# Antibody variants at the β-sheet face of CyaY

The target is CyaY, an iron-sulfur cluster assembly protein from a Betaproteobacteria bacterium. The site lies mainly on its β-strands, where nonpolar side chains sit among charged and polar ones, and extends into neighbouring loops.

Target sequence: MPKSVAPMIEESAFIALTDRVLDTIGAALDASESDLDWSENDGVLTIECADGSRIIVNRHMPNRELWVAAKSGGFHFRAEGGAWRDTKSGEELATALERLLQTQGGVVVHLPPLPVGKST

The binder is an antibody Fv, numbered sequentially along each chain.

Starting design: VH: QVQLVQSGAEVKKPGSSVKVSCKASGYFFVLYNMEWVRQAPGQGLEWMGIIKLVAGRTDYNQRFKGRVTITADESTSTAYMELSSLRSEDTAVYYCARELITVPIGLDLWGQGTLVTVSS VL: DIVMTQTPLSLSVTPGQPASISCRSSQSLVNSDGDTLLHWYLQKPGQSPQLLIYEASNRFSGVPDRFSGSGSGTDFTLKISRVEAEDVGVYYCMQTLQLPYTFGQGTKLEIK

Predicted starting complex, target first:
């Protein structure tokens, strides 16, 4: 009967959370034995692959999502139940990135648990 | 502000080449494919080709038989389309347009168009 | 190549009346994820095309709710519930399922 919609995480809190996620991914890339170049700027993390393609992780504020763009397609992740989940497949973000780094980037990278927010 | 700004009108002789620029601003350039579409006077829209920066590839409409070359300079957020071996039938308005790679929403932003006139 | 066929090619409408434009594709526009890759554009006189409807039925940001899209597979319809003077121009459907991307021939909408 009542239309109850969980409040979206505040903008500043989402920025801080997703900055920590991107920093965690970058640190894992630096700690790995991979030679992939990467950069981070203003909520966008870009990984350069050897074949000239990229894997990009960016913050999407309107939906409070993290978006991943890769050669194989685009993927959207939402913080849900203590994890970042693909909105179509349910795949966990770190698992998806490890798969893309292997299949597109040709490297094996282990990602630690990624920070998640309190709600969703 | 989010916009695509194209280079100015050109008058060309048959057999020459033209290179049209399309400068993007206000958004993350690499996250979008850039496409080129032309429109002859009084006619419909014709798709020419696409550059996919994340995938690191270009694809062209075979109708142009290799006369089209699409490139991008990421440092200036500018895409280019070069059409060679010009004929009078190439007189048209040439548009750049972007396509978000993570959601199939079509061409959501278009440049203002560049008139290319081919006459002797 | 996927052929996109629009009907009618020209349409003259009294202001306030509805308008309907058909687009048919030579093959299904549904991809493996179940997305329908058909989009509608309006090109107003002297302007660049602008996106109206994406994925057959979704209104793009800022598009008035008098515009609606429907259809699936190969048959698609754009409807304007009450035509206004600002709706004058040429309407195009476009497929983005496979290369080369292709447009319908266009439907010119005029006010009577």
């Amino acid at each position: 009967m009542p239309k109850s919609v969980a409040p979206m995480i505040e903008e500043s809190a989402f920025i801080a959370l997703t900055d920590r996620v991107l920093d965690t991914i970058g640190a894992a890339l630096d700690a790995s034995e991979s030679d992939l170049d990467w950069s981070e700027n203003d909520g966008v993390l870009t990984i350069e692959c050897a074949d000239g393609s990229r894997i990009i992780v960016n913050r999407h504020m309107p939906n409070r999502e993290l978006w991943v763009a890769a050669k194989s397609g685009g993927f959207h992740f939402r913080a849900e139940g203590g994890a970042w989940r693909d909105t179509k497949s349910g795949e966990e973000l770190a698992t998806a990135l490890e798969r893309l780094l292997q299949t597109q980037g040709g490297v094996v990278v282990h990602l630690p648990p990624l920070p998640v927010g309190k709600s969703t | 502000q989010v916009q695509l700004v194209q280079s100015g009108a050109e008058v060309k002789k048959p057999g020459s080449s033209v290179k049209v620029s399309c400068k993007a601003s206000g958004y993350f350039f690499v996250l979008y494919n850039m496409e080129w579409v032309r429109q002859a006077p009084g006619q419909g829209l014709e798709w020419m080709g696409i550059i996919k920066l994340v995938a690191g590839r270009t694809d062209y409409n075979q109708r142009f038989k290799g006369r089209v070359t699409i490139t991008a300079d990421e440092s200036t957020s500018t895409a280019y389309m070069e059409l060679s071996s010009l004929r009078s039938e190439d007189t048209a308005v040439y548009y750049c347009a972007r396509e978000l790679i993570t959601v199939p929403i079509g061409l959501d932003l278009w440049g203002q168009g560049t008139l290319v006139t081919v006459s002797s | 190549d996927i052929v996109m066929t629009q009907t009618p090619l020209s349409l003259s409408v009294t202001p306030g009346q509805p308008a309907s434009i058909s687009c048919r594709s030579s093959q299904s526009l549904v991809n493996s994820d179940g997305d329908t890759l058909l989009h509608w554009y309006l090109q107003k006189p002297g302007q660049s095309p602008q996106l109206l409807i994406y994925e057959a039925s979704n209104r793009f940001s800022g598009v008035p709710d008098r515009f609606s899209g429907s259809g699936s597979g190969t048959d698609f319809t754009l409807k304007i519930s009450r035509v206004e003077a600002e709706d004058v121009g040429v309407y195009y459907c476009m497929q983005t399922l496979q290369l080369p991307y292709t447009f319908g021939q266009g439907t010119k909408l005029e006010i009577k």

Nothing here has been assayed: the structures and all effects on binding are a model's predictions.

In the starting design, heavy-chain CDR-H1 covers target V44, R54 and I56, CDR-H2 runs beside target R54 and reaches A69 to K71, and CDR-H3 lies over target W67, A69, G74 and H76. Salt bridges join heavy-chain framework E74 to target R54 and light-chain D35 to target K88. Each round edits the parent, the best design so far, and is judged against it.

## CDR-H1 and CDR-H2 around target I56

In round 1, heavy-chain V30I is predicted to weaken binding, and the parent is kept. The CDR-H1 valine rests against target R54 and I56. Isoleucine adds just one methylene group, which may crowd this spot, but the variant cannot be placed reliably enough to tell.

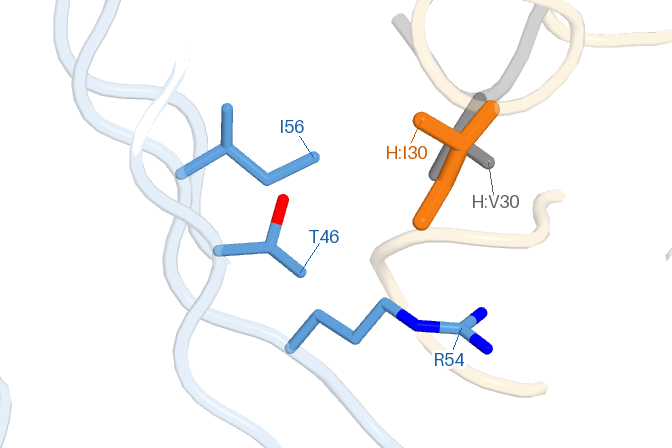
Heavy-chain V30I beside target T46, R54 and I56, with the old side chain gray, the new one orange and target residues blue. Each close-up shows one of several predicted models, with close polar atoms joined by dashes; the text goes by what most predictions agree on, which may be fewer bonds.

Round 2 combines heavy-chain V54Y/A55T with light-chain D35E, and predicted affinity is much lower, so none is retained. In the parent, heavy-chain V54 makes a backbone-to-backbone hydrogen bond with target R54 and nestles against I56, A69 and A70, while heavy-chain A55 touches target K71. Bulkier residues could disturb this close fit, and the longer light-chain acid could shift the bridge to target K88. With no dependable pose, both explanations remain conjecture.

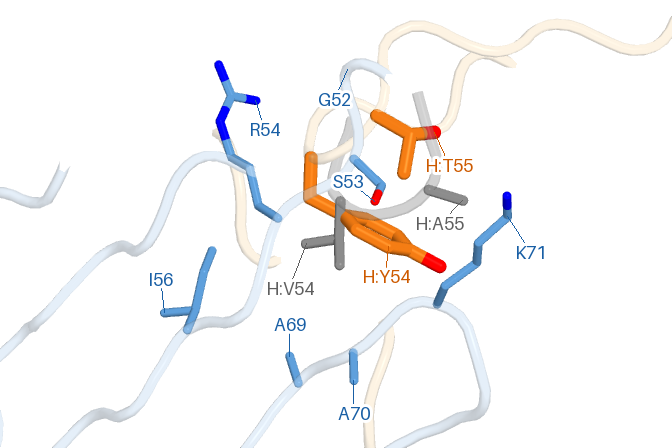
Heavy-chain V54Y/A55T laid onto the parent's pose, near target R54, I56, A69, A70 and K71.

## CDR-H3 and its neighbours across the sheet

Heavy-chain G56D/V103Q, in round 3, is predicted to be advantageous and becomes the parent. In CDR-H2, aspartate settles against target G52, which glycine only grazes. In CDR-H3, glutamine trades valine's contact with target W67 for one with H76, plausibly a good partner for a longer, polar side chain. Target I56 now meets heavy-chain L31 instead of F28 and V54, and heavy-chain I101 eases away from target A69. Neither edit can be credited alone.

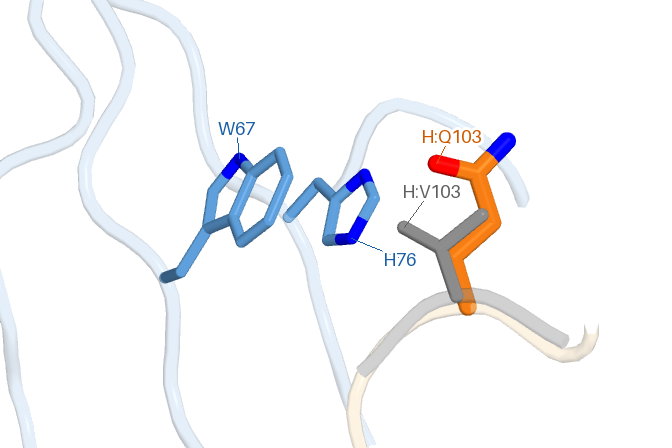
Heavy-chain V103Q with target W67 and H76.

Round 4 introduces heavy-chain F28M/L31H/T102H, which is predicted to be harmful and is dropped. Methionine preserves the contact with target V44. Heavy-chain H31 leaves target I56 to hydrogen-bond with N58 and lean on W67 and A69. Heavy-chain H102 gives up threonine's packing against target W67 and A69 and its backbone hydrogen bond to H76, instead bonding to the target G74 backbone and touching F75, H76 and K88. The new contacts apparently fail to repay those lost.

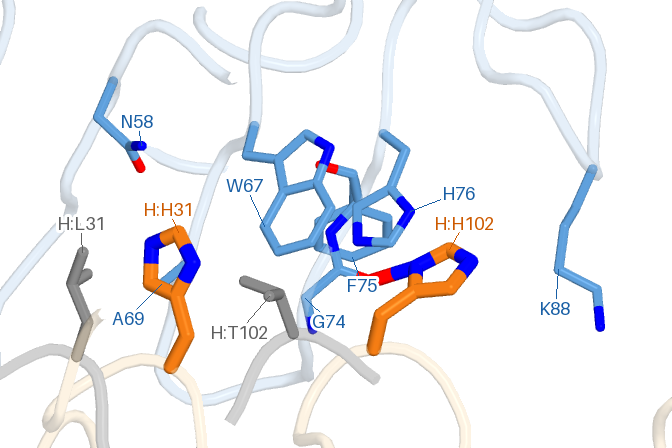
Heavy-chain T102H/L31H among target N58, W67, A69, G74, F75, H76 and K88.

With heavy-chain L53V/V54I/D56E in round 5, predicted affinity is far lower, and the parent stands. All three CDR-H2 edits are conservative, yet no trustworthy complex emerges. Heavy-chain L53 only brushes target R54 in this parent, whereas heavy-chain V54 fits against target A69 and A70, and heavy-chain D56 against target G52. Such small target residues bring the loop close to the sheet, perhaps leaving little room for longer side chains.

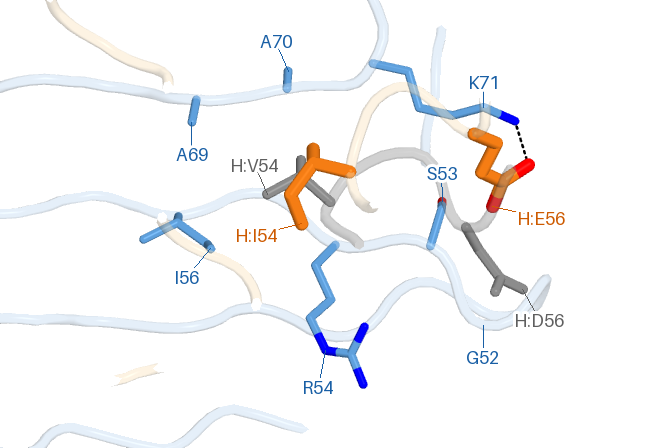
Heavy-chain V54I/D56E near target G52, R54, I56, A69 and A70.

Round 6 tests heavy-chain L31H alone, which is predicted to be severely damaging and is rejected. Leucine offers target I56 a nonpolar partner, a role that a polar imidazole probably fills poorly. The variant has no reliable placement, and the contacts do not explain why it fares worse alone than with its companions in round 4.

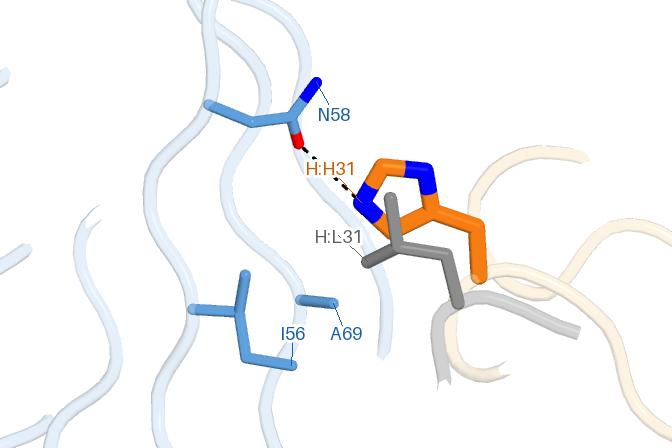
Heavy-chain L31H with target I56, N58 and A69.

In round 7, heavy-chain I101V is predicted to strengthen binding greatly and is carried forward. Isoleucine only skims target A69, A70 and G74, whereas the smaller valine sits against A69. Elsewhere, heavy-chain L53 regains a backbone hydrogen bond to target R54, and heavy-chain Q103 takes over from L100 against target W67. Removing one methylene group seems to let both CDR-H3 and CDR-H2 seat better on the sheet.

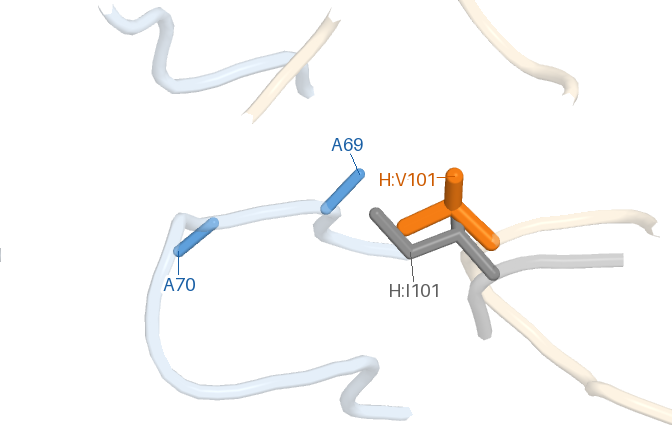
Heavy-chain I101V beside target A69 and A70.

## The surface around target V44, G52 and I56

Predicted affinity is higher in round 8 with heavy-chain F28N/L53F/R57E, which becomes the parent. Asparagine keeps little of phenylalanine's contact with target V44, and heavy-chain V30 loosens from target R54. Heavy-chain F53 maintains the backbone hydrogen bond to that arginine. Heavy-chain R57 has no stable partner, while its replacement just reaches target K71. Reversing the charge near a lysine may help, but the contacts alone do not explain the gain.

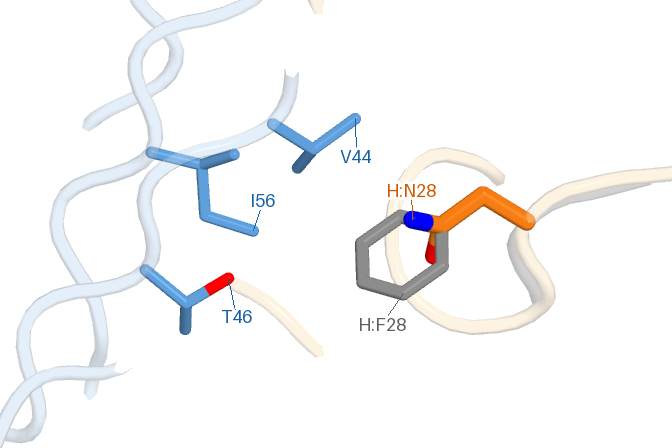
Heavy-chain F28N with target V44, T46 and I56.

Round 9, heavy-chain N28F/L31H/D56Y, is predicted to weaken binding sharply and is set aside. Phenylalanine returns to target V44, histidine lies against V44 and I56, and tyrosine spreads over target D51, G52 and S53. Heavy-chain V54 also recovers its contact with target I56. Broader contact is therefore no guarantee of improvement. The histidine, unfavourable in round 6, is a likely contributor, and losing the aspartate may add to the cost.

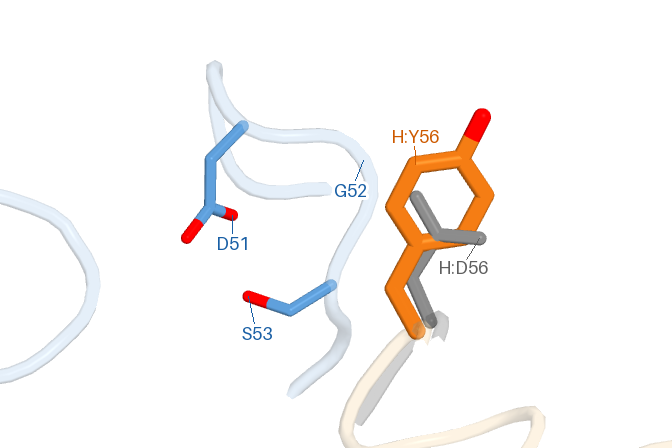
Heavy-chain D56Y beside target D51, G52 and S53.

Heavy-chain V30D/A55W/D56H, in round 10, is predicted to be very harmful, leaving the parent unchanged. The edits put a charge on the fringe of nonpolar target I56, a large indole where alanine meets target K71, and a ring where aspartate meets target G52. Any of these could disrupt the fit, and the binding geometry is too uncertain to separate them.

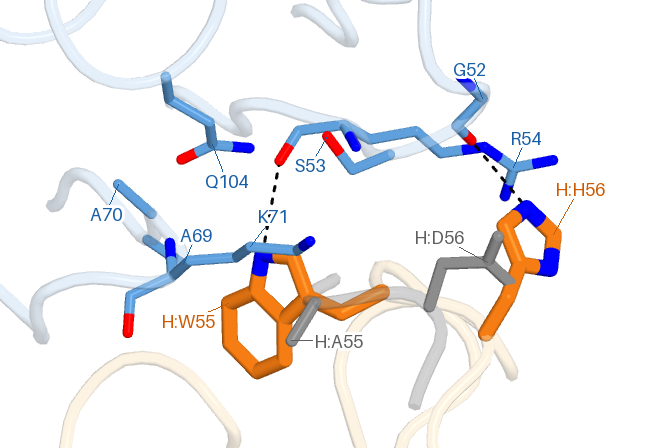
Heavy-chain A55W/D56H near target G52, S53, R54, K71 and Q104.

For heavy-chain L31G/L100Y in round 11, predicted affinity is much lower, and neither edit is kept. Tyrosine restores packing between position 100 of CDR-H3 and target W67, and heavy-chain N28 moves against target V44, but glycine all but abandons target I56. Together with the histidine variants, this suggests that leucine's cover of I56 matters, although the tyrosine may carry its own penalty.

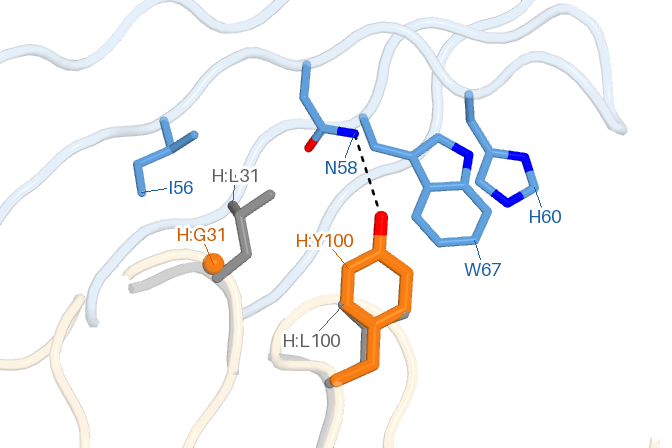
Heavy-chain L100Y/L31G with target I56, N58, H60 and W67.

## CDR-H2 between target R54 and A69

In round 12, heavy-chain V54S/T102D is predicted to be highly damaging and is discarded. No convincing pose results. Serine would offer target A69 and A70 less nonpolar surface than valine does, while aspartate would bring a charge to threonine's place against target W67 and A69. Both may pay for shedding water without finding a polar partner.

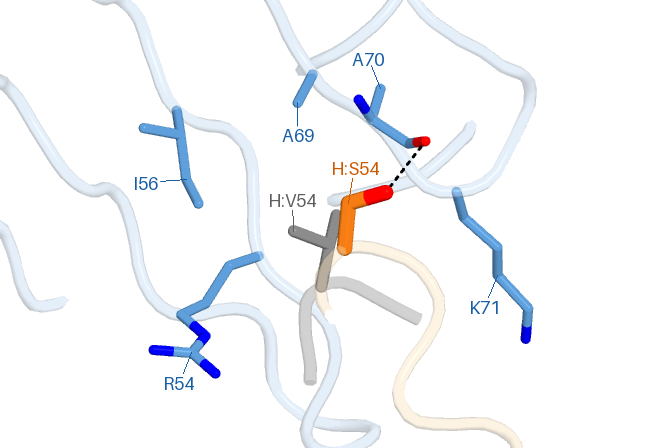
Heavy-chain V54S among target R54, I56, A69, A70 and K71.

Round 13 isolates heavy-chain V54D, which is predicted to weaken binding greatly, so the parent remains. An acid might seem suited to nearby target R54, but valine's hydrogen bond to that residue runs between backbones, and its packing partners are target A69 and A70. Burying a carboxylate against these alanines is probably costly, though no reliable structure is available to confirm this.

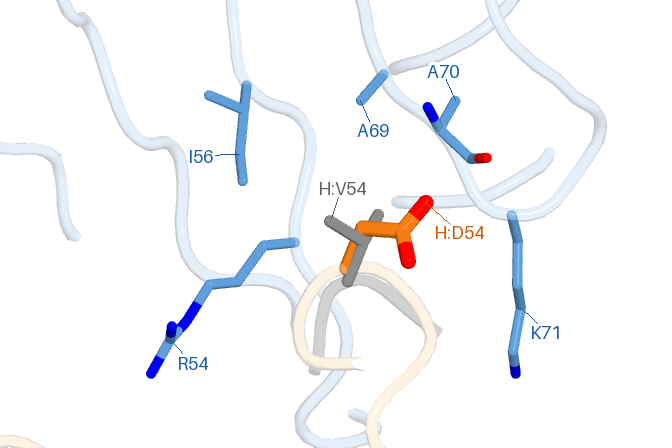
Heavy-chain V54D with target R54, I56, A69, A70 and K71.

Round 14 pairs heavy-chain F53Y/V54E, and predicted affinity is again far lower, so both are dropped. The parent's residues each make a backbone hydrogen bond with target R54, whereas the variant's position is unresolved. Glutamate probably shares aspartate's difficulty beside the target alanines despite its longer reach, although an effect of the tyrosine hydroxyl cannot be excluded.

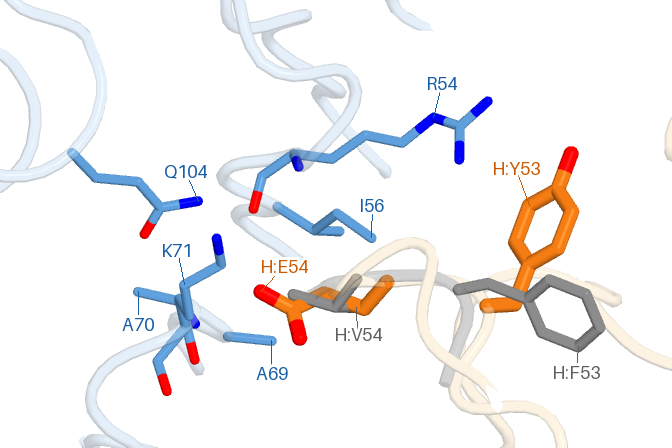
Heavy-chain V54E/F53Y near target R54, I56, A69, A70, K71 and Q104.

## The interface as a whole

The best design of the series comes from round 8 and carries heavy-chain F28N/L53F/G56D/R57E/I101V/V103Q. Its predicted affinity is much higher than that of the starting design, and its interface is modelled with confidence.

Final design: VH: QVQLVQSGAEVKKPGSSVKVSCKASGYNFVLYNMEWVRQAPGQGLEWMGIIKFVADETDYNQRFKGRVTITADESTSTAYMELSSLRSEDTAVYYCARELVTQPIGLDLWGQGTLVTVSS VL: DIVMTQTPLSLSVTPGQPASISCRSSQSLVNSDGDTLLHWYLQKPGQSPQLLIYEASNRFSGVPDRFSGSGSGTDFTLKISRVEAEDVGVYYCMQTLQLPYTFGQGTKLEIK

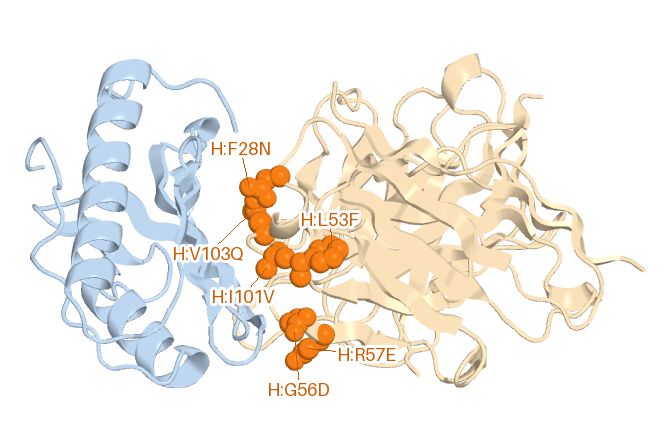
The whole final complex, with the target pale blue, the binder pale orange and side chains that differ from the start as orange spheres.

The predictions favour compact side chains over target A69: heavy-chain V54, V101 and T102. Backbone hydrogen bonds secure this centre, from heavy-chain F53 and V54 to target R54 and from heavy-chain T102 to target H76. Beside it, they favour nonpolar heavy-chain L31 on target I56 and retain small heavy-chain A55 against target K71.

The surroundings suit more polar residues. Heavy-chain D56 on target G52 and heavy-chain Q103 on target W67 and H76 are predicted to be helpful as a pair. Acids meet the target's basic residues, with heavy-chain E74 bridging to target R54 and light-chain D33 and D35 to target K88. An aromatic residue at heavy-chain position 28 appears dispensable.

On the heavy chain, the predictions argue most directly against aspartate at 54, histidine at 31 and isoleucine at 30 or 101. Every other replacement of heavy-chain V54 also fares badly, though always alongside other edits. Overall, they favour a close fit to the sheet over larger side chains that merely touch more of it.